Interviewer: The target is a YgjP-like metallopeptidase domain-containing protein from the Patescibacteria group, and the site is a largely helical surface with adjoining loops. The binder is a nanobody, numbered sequentially rather than by an antibody scheme.

Target sequence: MDSNPYAPQGLARFRHRAKHLVLSRLAHYNALYGFRWERVSIRDQRTRWGSCSSTGTLSFNWRIAVIPAELADYVIVHELCHLKHLDHSSDFWAMVERAIPHHRACRRALRQIDRLIASRV

Starting nanobody: DVQLQASGGGSVQAGGSLRLSCVASQNIIRISILGWYRQVPGSQRERVALIVGEYIKYAGSVEGRFTISRDNAKNSIYLQMNNLKPEDSAVYYCRALFSSDYWGQGTQVTVSS

Predicted structure:
Amino acid sequence: MDSNPYAPQGLARFRHRAKHLVLSRLAHYNALYGFRWERVSIRDQRTRWGSCSSTGTLSFNWRIAVIPAELADYVIVHELCHLKHLDHSSDFWAMVERAIPHHRACRRALRQIDRLIASRV
Amino acid sequence: DVQLQASGGGSVQAGGSLRLSCVASQNIIRISILGWYRQVPGSQRERVALIVGEYIKYAGSVEGRFTISRDNAKNSIYLQMNNLKPEDSAVYYCRALFSSDYWGQGTQVTVSS
């Protein structure tokens, strides 16, 4: 089935979907924040869901396209808020909470997804 | 508190089919890591199938024979089990994990040769 993102033939399609998803949801959430970013990049790094560089590049793992939408939104808002705060201070989390009140639950769920996907069945 | 109600187990001859259902008491299926697990007495519970978002994974021993699915509108998870074998006999548990870890009560599947 073409629905398996870890099958070789599916990866390119999910990268494209991830880019579309991220650009759409960034625009949506940025109505609240009014930030500017320089660039959006889709990556295949298993160690993280997203990142924000000091130069304004927002990077996202392609898997963001296949996890539940609420978790994808959390990752997107998390990196968007790093445009203002590069640390994880109370001010940073207060900013994330404006859009994602249940962000702690989202973080926990993403960690469990990493563990379950990485483990052998 | 969220309750998961598993059903659909029973006795069947080898080669037969069963469909398991699991209904959640709250609307959590869309956002959760969902799975079916099974346990034979004296063994650890093993993962049979996993679904989260669009990602689906099966244990090698059931791939091609079992299908996990969900219906978000009905808060339900399903496991279609085809070409059943005696080694598939076990108690089957559904699981929903998000911030909390919820398990169904189990439903017995018995496959006779």

How do they meet?

Designer: Everything said here about structures and binding is computed, not measured. The nanobody's CDR loops cover hydrophobic target residues such as A109, I113 and L116, while its R30 and E54 form salt bridges with target E70 and R17. Each round alters the best design so far, the template.

Interviewer: What does Y55R in CDR2 do?

Designer: It ranks far worse. The tyrosine lies against target P5, Y6 and I117, whereas arginine yields no reliable pose. A charged group probably suits that nonpolar patch poorly.

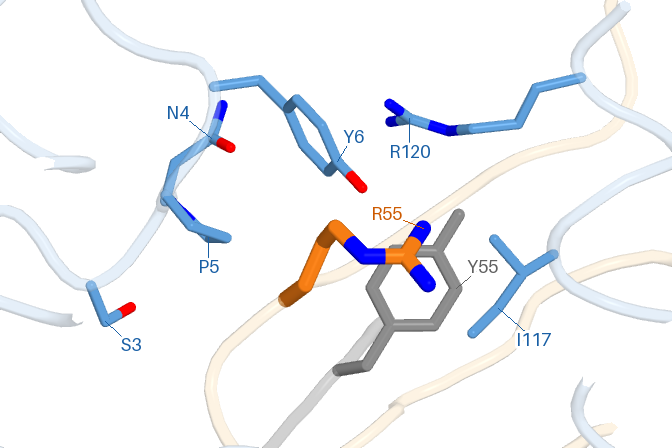
Y55R near target P5, Y6 and I117, with the old side chain gray, the new one orange and target residues blue. The close-ups each come from a single predicted structure, whose polar contacts are dashed; the description keeps to bonds found in a majority of the models.

Interviewer: And I31E+Y58R?

Designer: Computed binding goes down. Binder I31 in CDR1 rests against target E70, and Y58 in CDR2 grazes target V121. The variant cannot be placed confidently. Glutamate may repel E70, but neither replacement is tested alone.

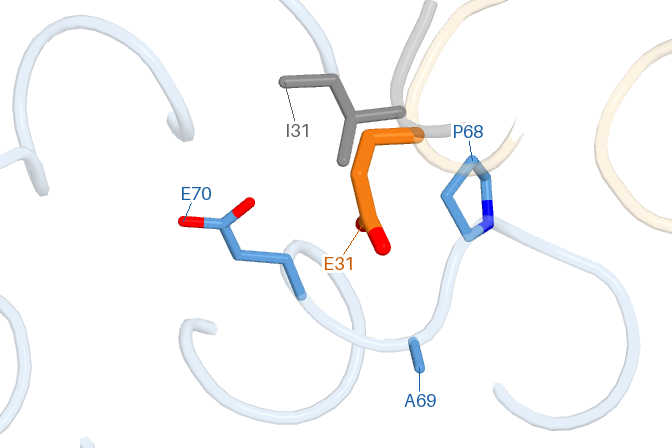
I31E beside target P68, A69 and E70.

Interviewer: What about F98G in CDR3?

Designer: The modelled interaction gets weaker. The ring sits among target L71, A105, C106 and A109. Glycine has no side chain to fill that space, which may be why the pose becomes uncertain.

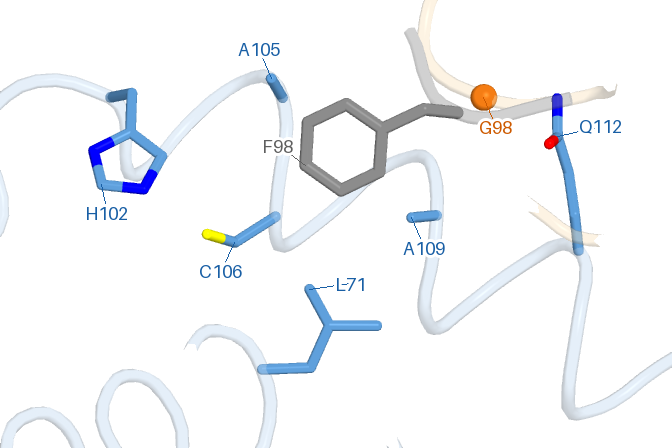
F98G with target L71, A105, C106 and A109.

Interviewer: How does Y58H fare?

Designer: It ranks about the same, so the template stays. Tyrosine only brushes target V121, and histidine makes no lasting contact. Binder V52 also loses target P68, but position 58 itself seems peripheral.

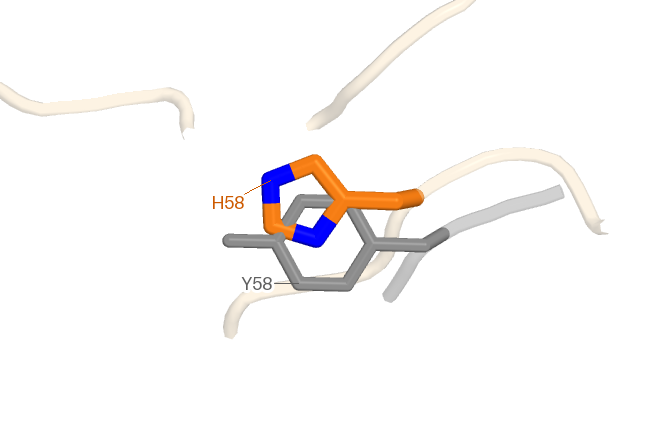
Y58H, with no target residue close enough to draw.

Interviewer: And S99N in CDR3?

Designer: Computed binding is essentially unchanged, and serine stays. Asparagine trades contact with target A105 for a hydrogen bond to target R108, while binder F98 loses target L71. The gain and losses may cancel.

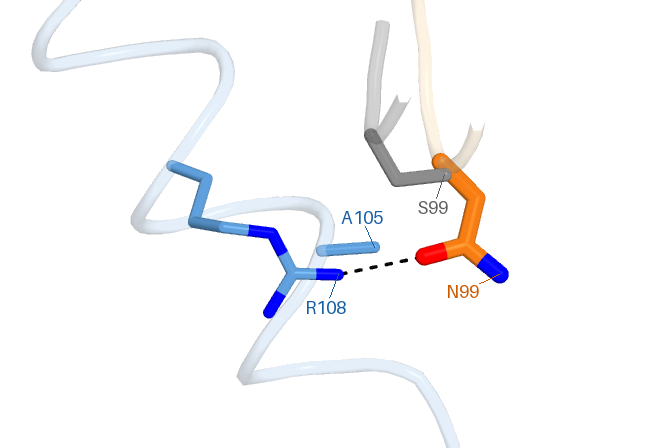
S99N beside target A105 and R108.

Interviewer: What happens with F98V?

Designer: It comes out behind in the prediction, with no dependable pose. Valine is hydrophobic, but probably too short to span target L71, A105, C106 and A109 as the ring does.

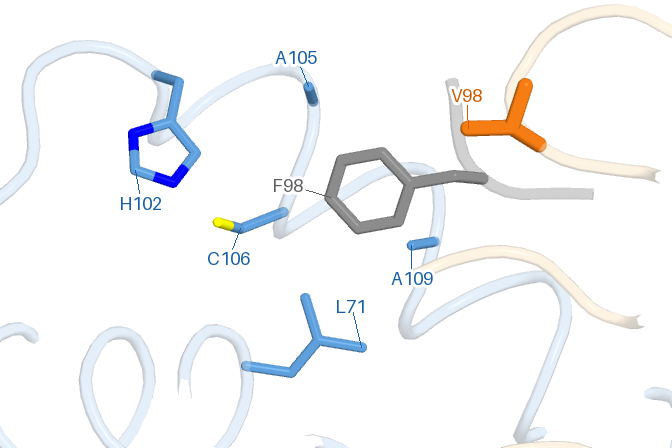
F98V among target L71, H102, A105, C106 and A109.

Interviewer: How about I33Y in CDR1?

Designer: It is predicted to weaken binding greatly. Isoleucine nestles against target Q112, I113 and L116, and with tyrosine no convincing arrangement emerges. The larger ring plausibly cannot fit against this helix.

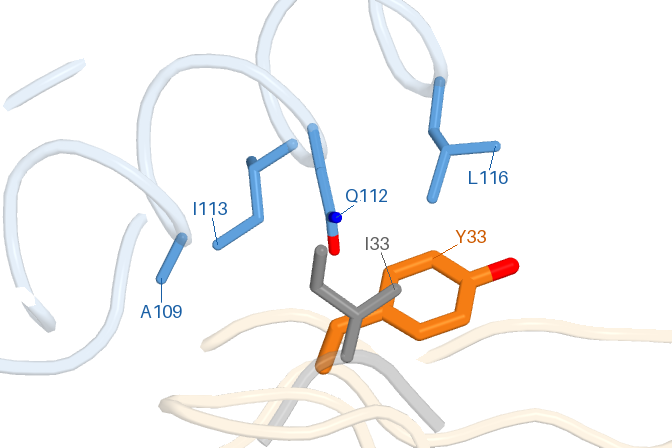
I33Y facing target A109, Q112, I113 and L116.

Interviewer: What does L50W+L97Y give?

Designer: The modelled interaction gets much stronger, and this becomes the template. In CDR2, tryptophan keeps leucine's contact with target L116 and also reaches I117. In CDR3, tyrosine meets target Q112 as leucine did. Elsewhere, framework R47 gains a hydrogen bond to the backbone of target V121, and binder Y55 now touches and hydrogen-bonds to target R63. Broader aromatic side chains may seat the nanobody better, though this round cannot divide the credit.

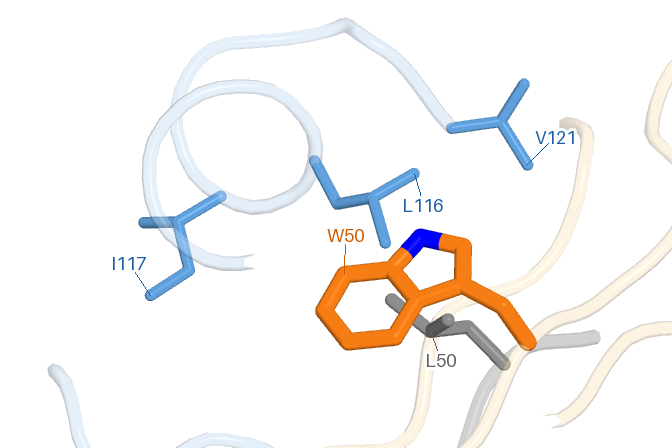
L50W with target L116, I117 and V121.

Interviewer: And F98L+S99N?

Designer: That pair ranks far worse than the new template. Phenylalanine touches target L71, H102, A105, C106 and A109, while leucine holds none of them steadily. Asparagine hydrogen-bonds to target R108, which serine only skims. Since S99N was neutral earlier, the missing ring is the likelier cause.

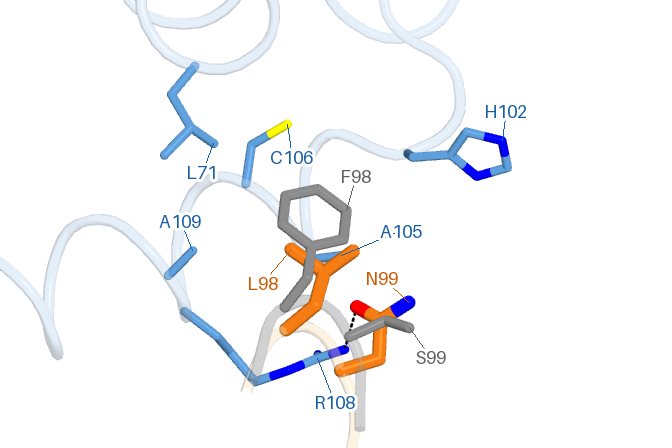
F98L+S99N near target H102, A105, C106, R108 and A109.

Interviewer: What about S99D?

Designer: Computed binding goes up, and D99 joins the template. Serine's glancing contacts give way to packing against target A105 and a salt bridge with target R108. Similarly shaped asparagine reached that arginine without benefit, so the negative charge probably makes the difference.

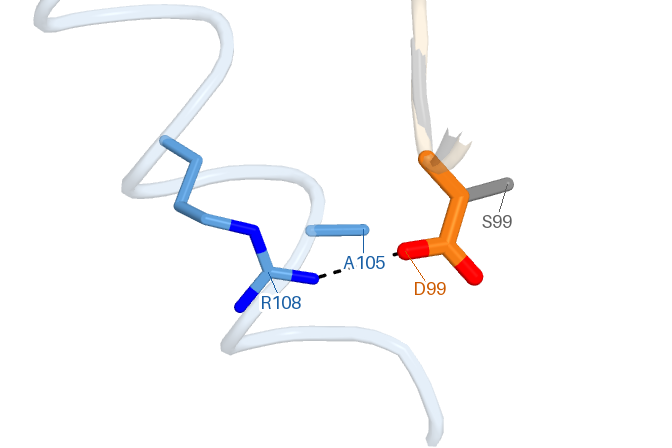
S99D alongside target A105 and R108.

Interviewer: How does I33M do?

Designer: It comes out far behind in the prediction. Methionine retains target Q112, I113 and L116 but loses A109, which isoleucine reaches in this template. A compact, branched shape may fit better than a long, flexible one, although the contacts explain little of so large a drop.

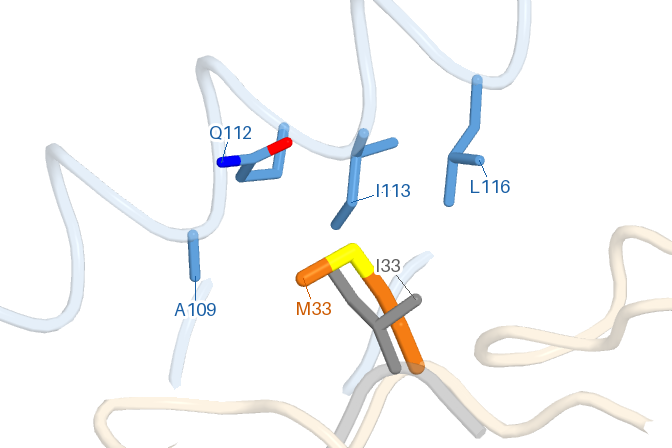
I33M against target A109, Q112, I113 and L116.

Interviewer: And Y55M?

Designer: This replacement is predicted to strengthen binding and is carried forward. In the template, tyrosine contacts target R63, V66, I67 and I117. Methionine keeps V66 and I117, and binder R47 gains a hydrogen bond to target S119. A flexible, uncharged chain may settle between those hydrophobic residues more comfortably than a rigid ring or the earlier arginine, even while touching less.

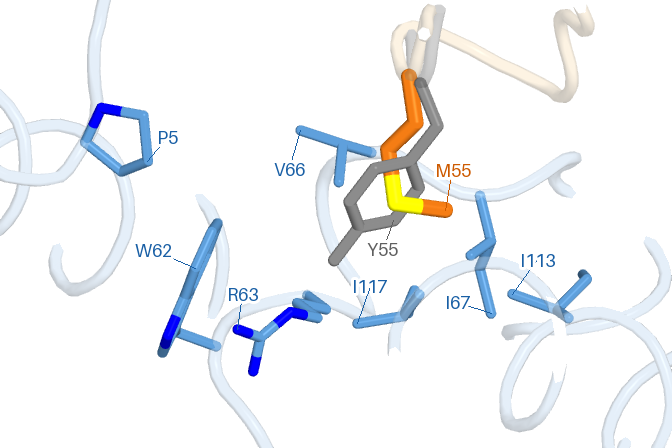
Y55M near target R63, V66, I67 and I117.

Interviewer: What does the reversal W50L show?

Designer: Computed binding goes down sharply, so tryptophan stays. Leucine still meets target L116 and adds V121, and binder F98 regains target L71. However, binder R47 loses target L116 and its hydrogen bond to S119, and binder A59 loses target V121. Tryptophan's bulk seems to support its neighbours' contacts. This isolates a contribution from W50, while that of Y97 remains unknown.

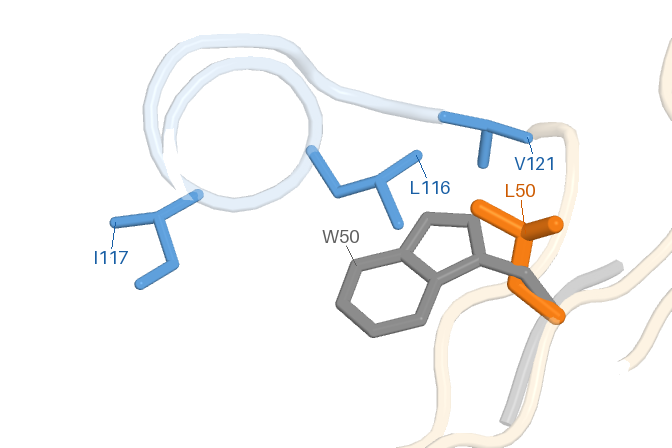
W50L beside target L116, I117 and V121.

Interviewer: How about V52P in CDR2?

Designer: The modelled interaction gets much weaker. Valine lies against target P68 and I113, while the proline variant has no trustworthy pose. Proline restricts the backbone and removes its amide hydrogen, so it may distort the loop.

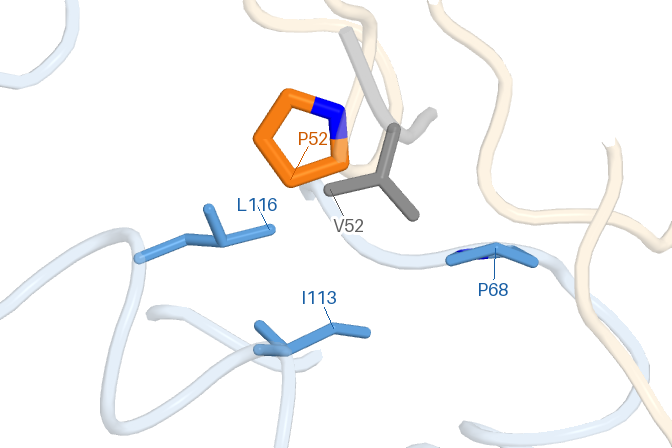
V52P with target P68, I113 and L116.

Interviewer: And I33E?

Designer: It ranks worse. Here isoleucine touches target A109, Q112 and I113. Glutamate hydrogen-bonds to Q112 and leans on it and L116, giving up A109 and I113. Binder F98 picks up target L71, and binder R47 loses target L116. The hydrogen bond probably cannot repay the cost of putting a charge on a hydrophobic face.

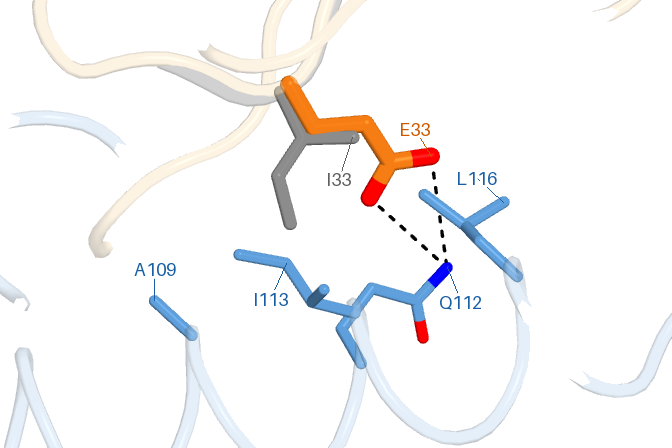
I33E next to target A109, Q112, I113 and L116.

Interviewer: What does F98L do alone?

Designer: It is predicted to weaken binding. The ring's contacts with target H102, A105, C106 and A109 shrink to a light touch on the alanines. Binder D99 loses target A105 and its salt bridge with R108, and binder I33 loses target Q112. Phenylalanine therefore appears to anchor its surroundings too.

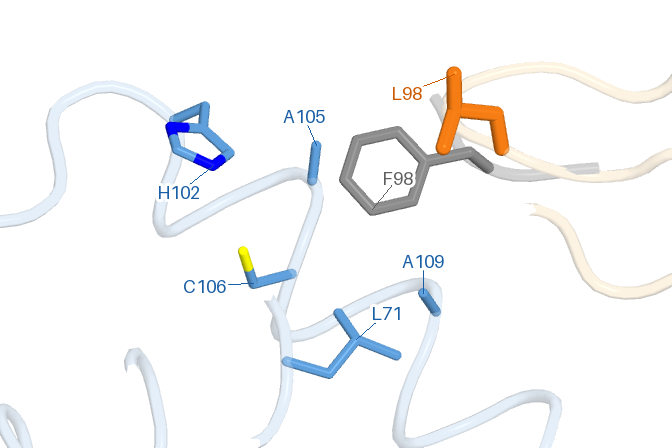
F98L amid target L71, H102, A105, C106 and A109.

Interviewer: Which design is best overall?

Designer: The template carrying L50W+Y55M+L97Y+S99D. It ranks far better than the start, and its interface is predicted with confidence.

Final sequence: DVQLQASGGGSVQAGGSLRLSCVASQNIIRISILGWYRQVPGSQRERVAWIVGEMIKYAGSVEGRFTISRDNAKNSIYLQMNNLKPEDSAVYYCRAYFDSDYWGQGTQVTVSS

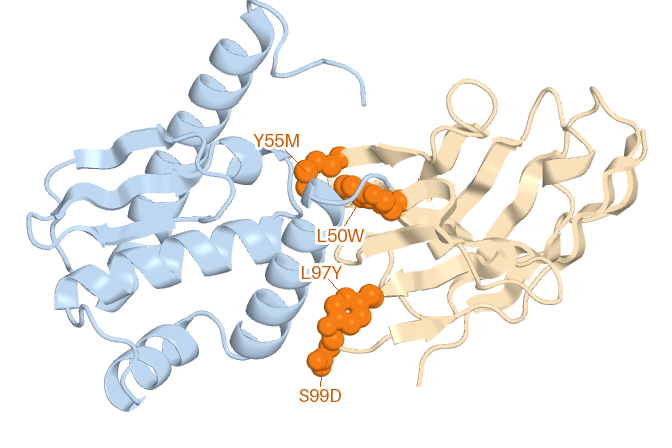
The final complex, with the target pale blue, the binder pale orange and the side chains changed from the start as orange spheres.

Interviewer: So what does this target want from a binder?

Designer: The predictions favor closely fitted hydrophobic side chains with complementary charges nearby. On the binder, that means phenylalanine at 98 against target A105, C106 and A109; branched I33 and V52 against target I113; bulky tryptophan at 50 over target L116; and flexible, nonpolar methionine at 55 by target V66 and I117. An acidic residue at 99 pairs with target R108.

The best design also keeps the salt bridges from binder R30 and E54, and hydrogen bonds from binder R47 and K57 to the target's tail, though no round tests those positions. The predictions disfavor shrinking 50 or 98, arginine at 55, proline at 52, and a bulkier, longer or acidic side chain at 33.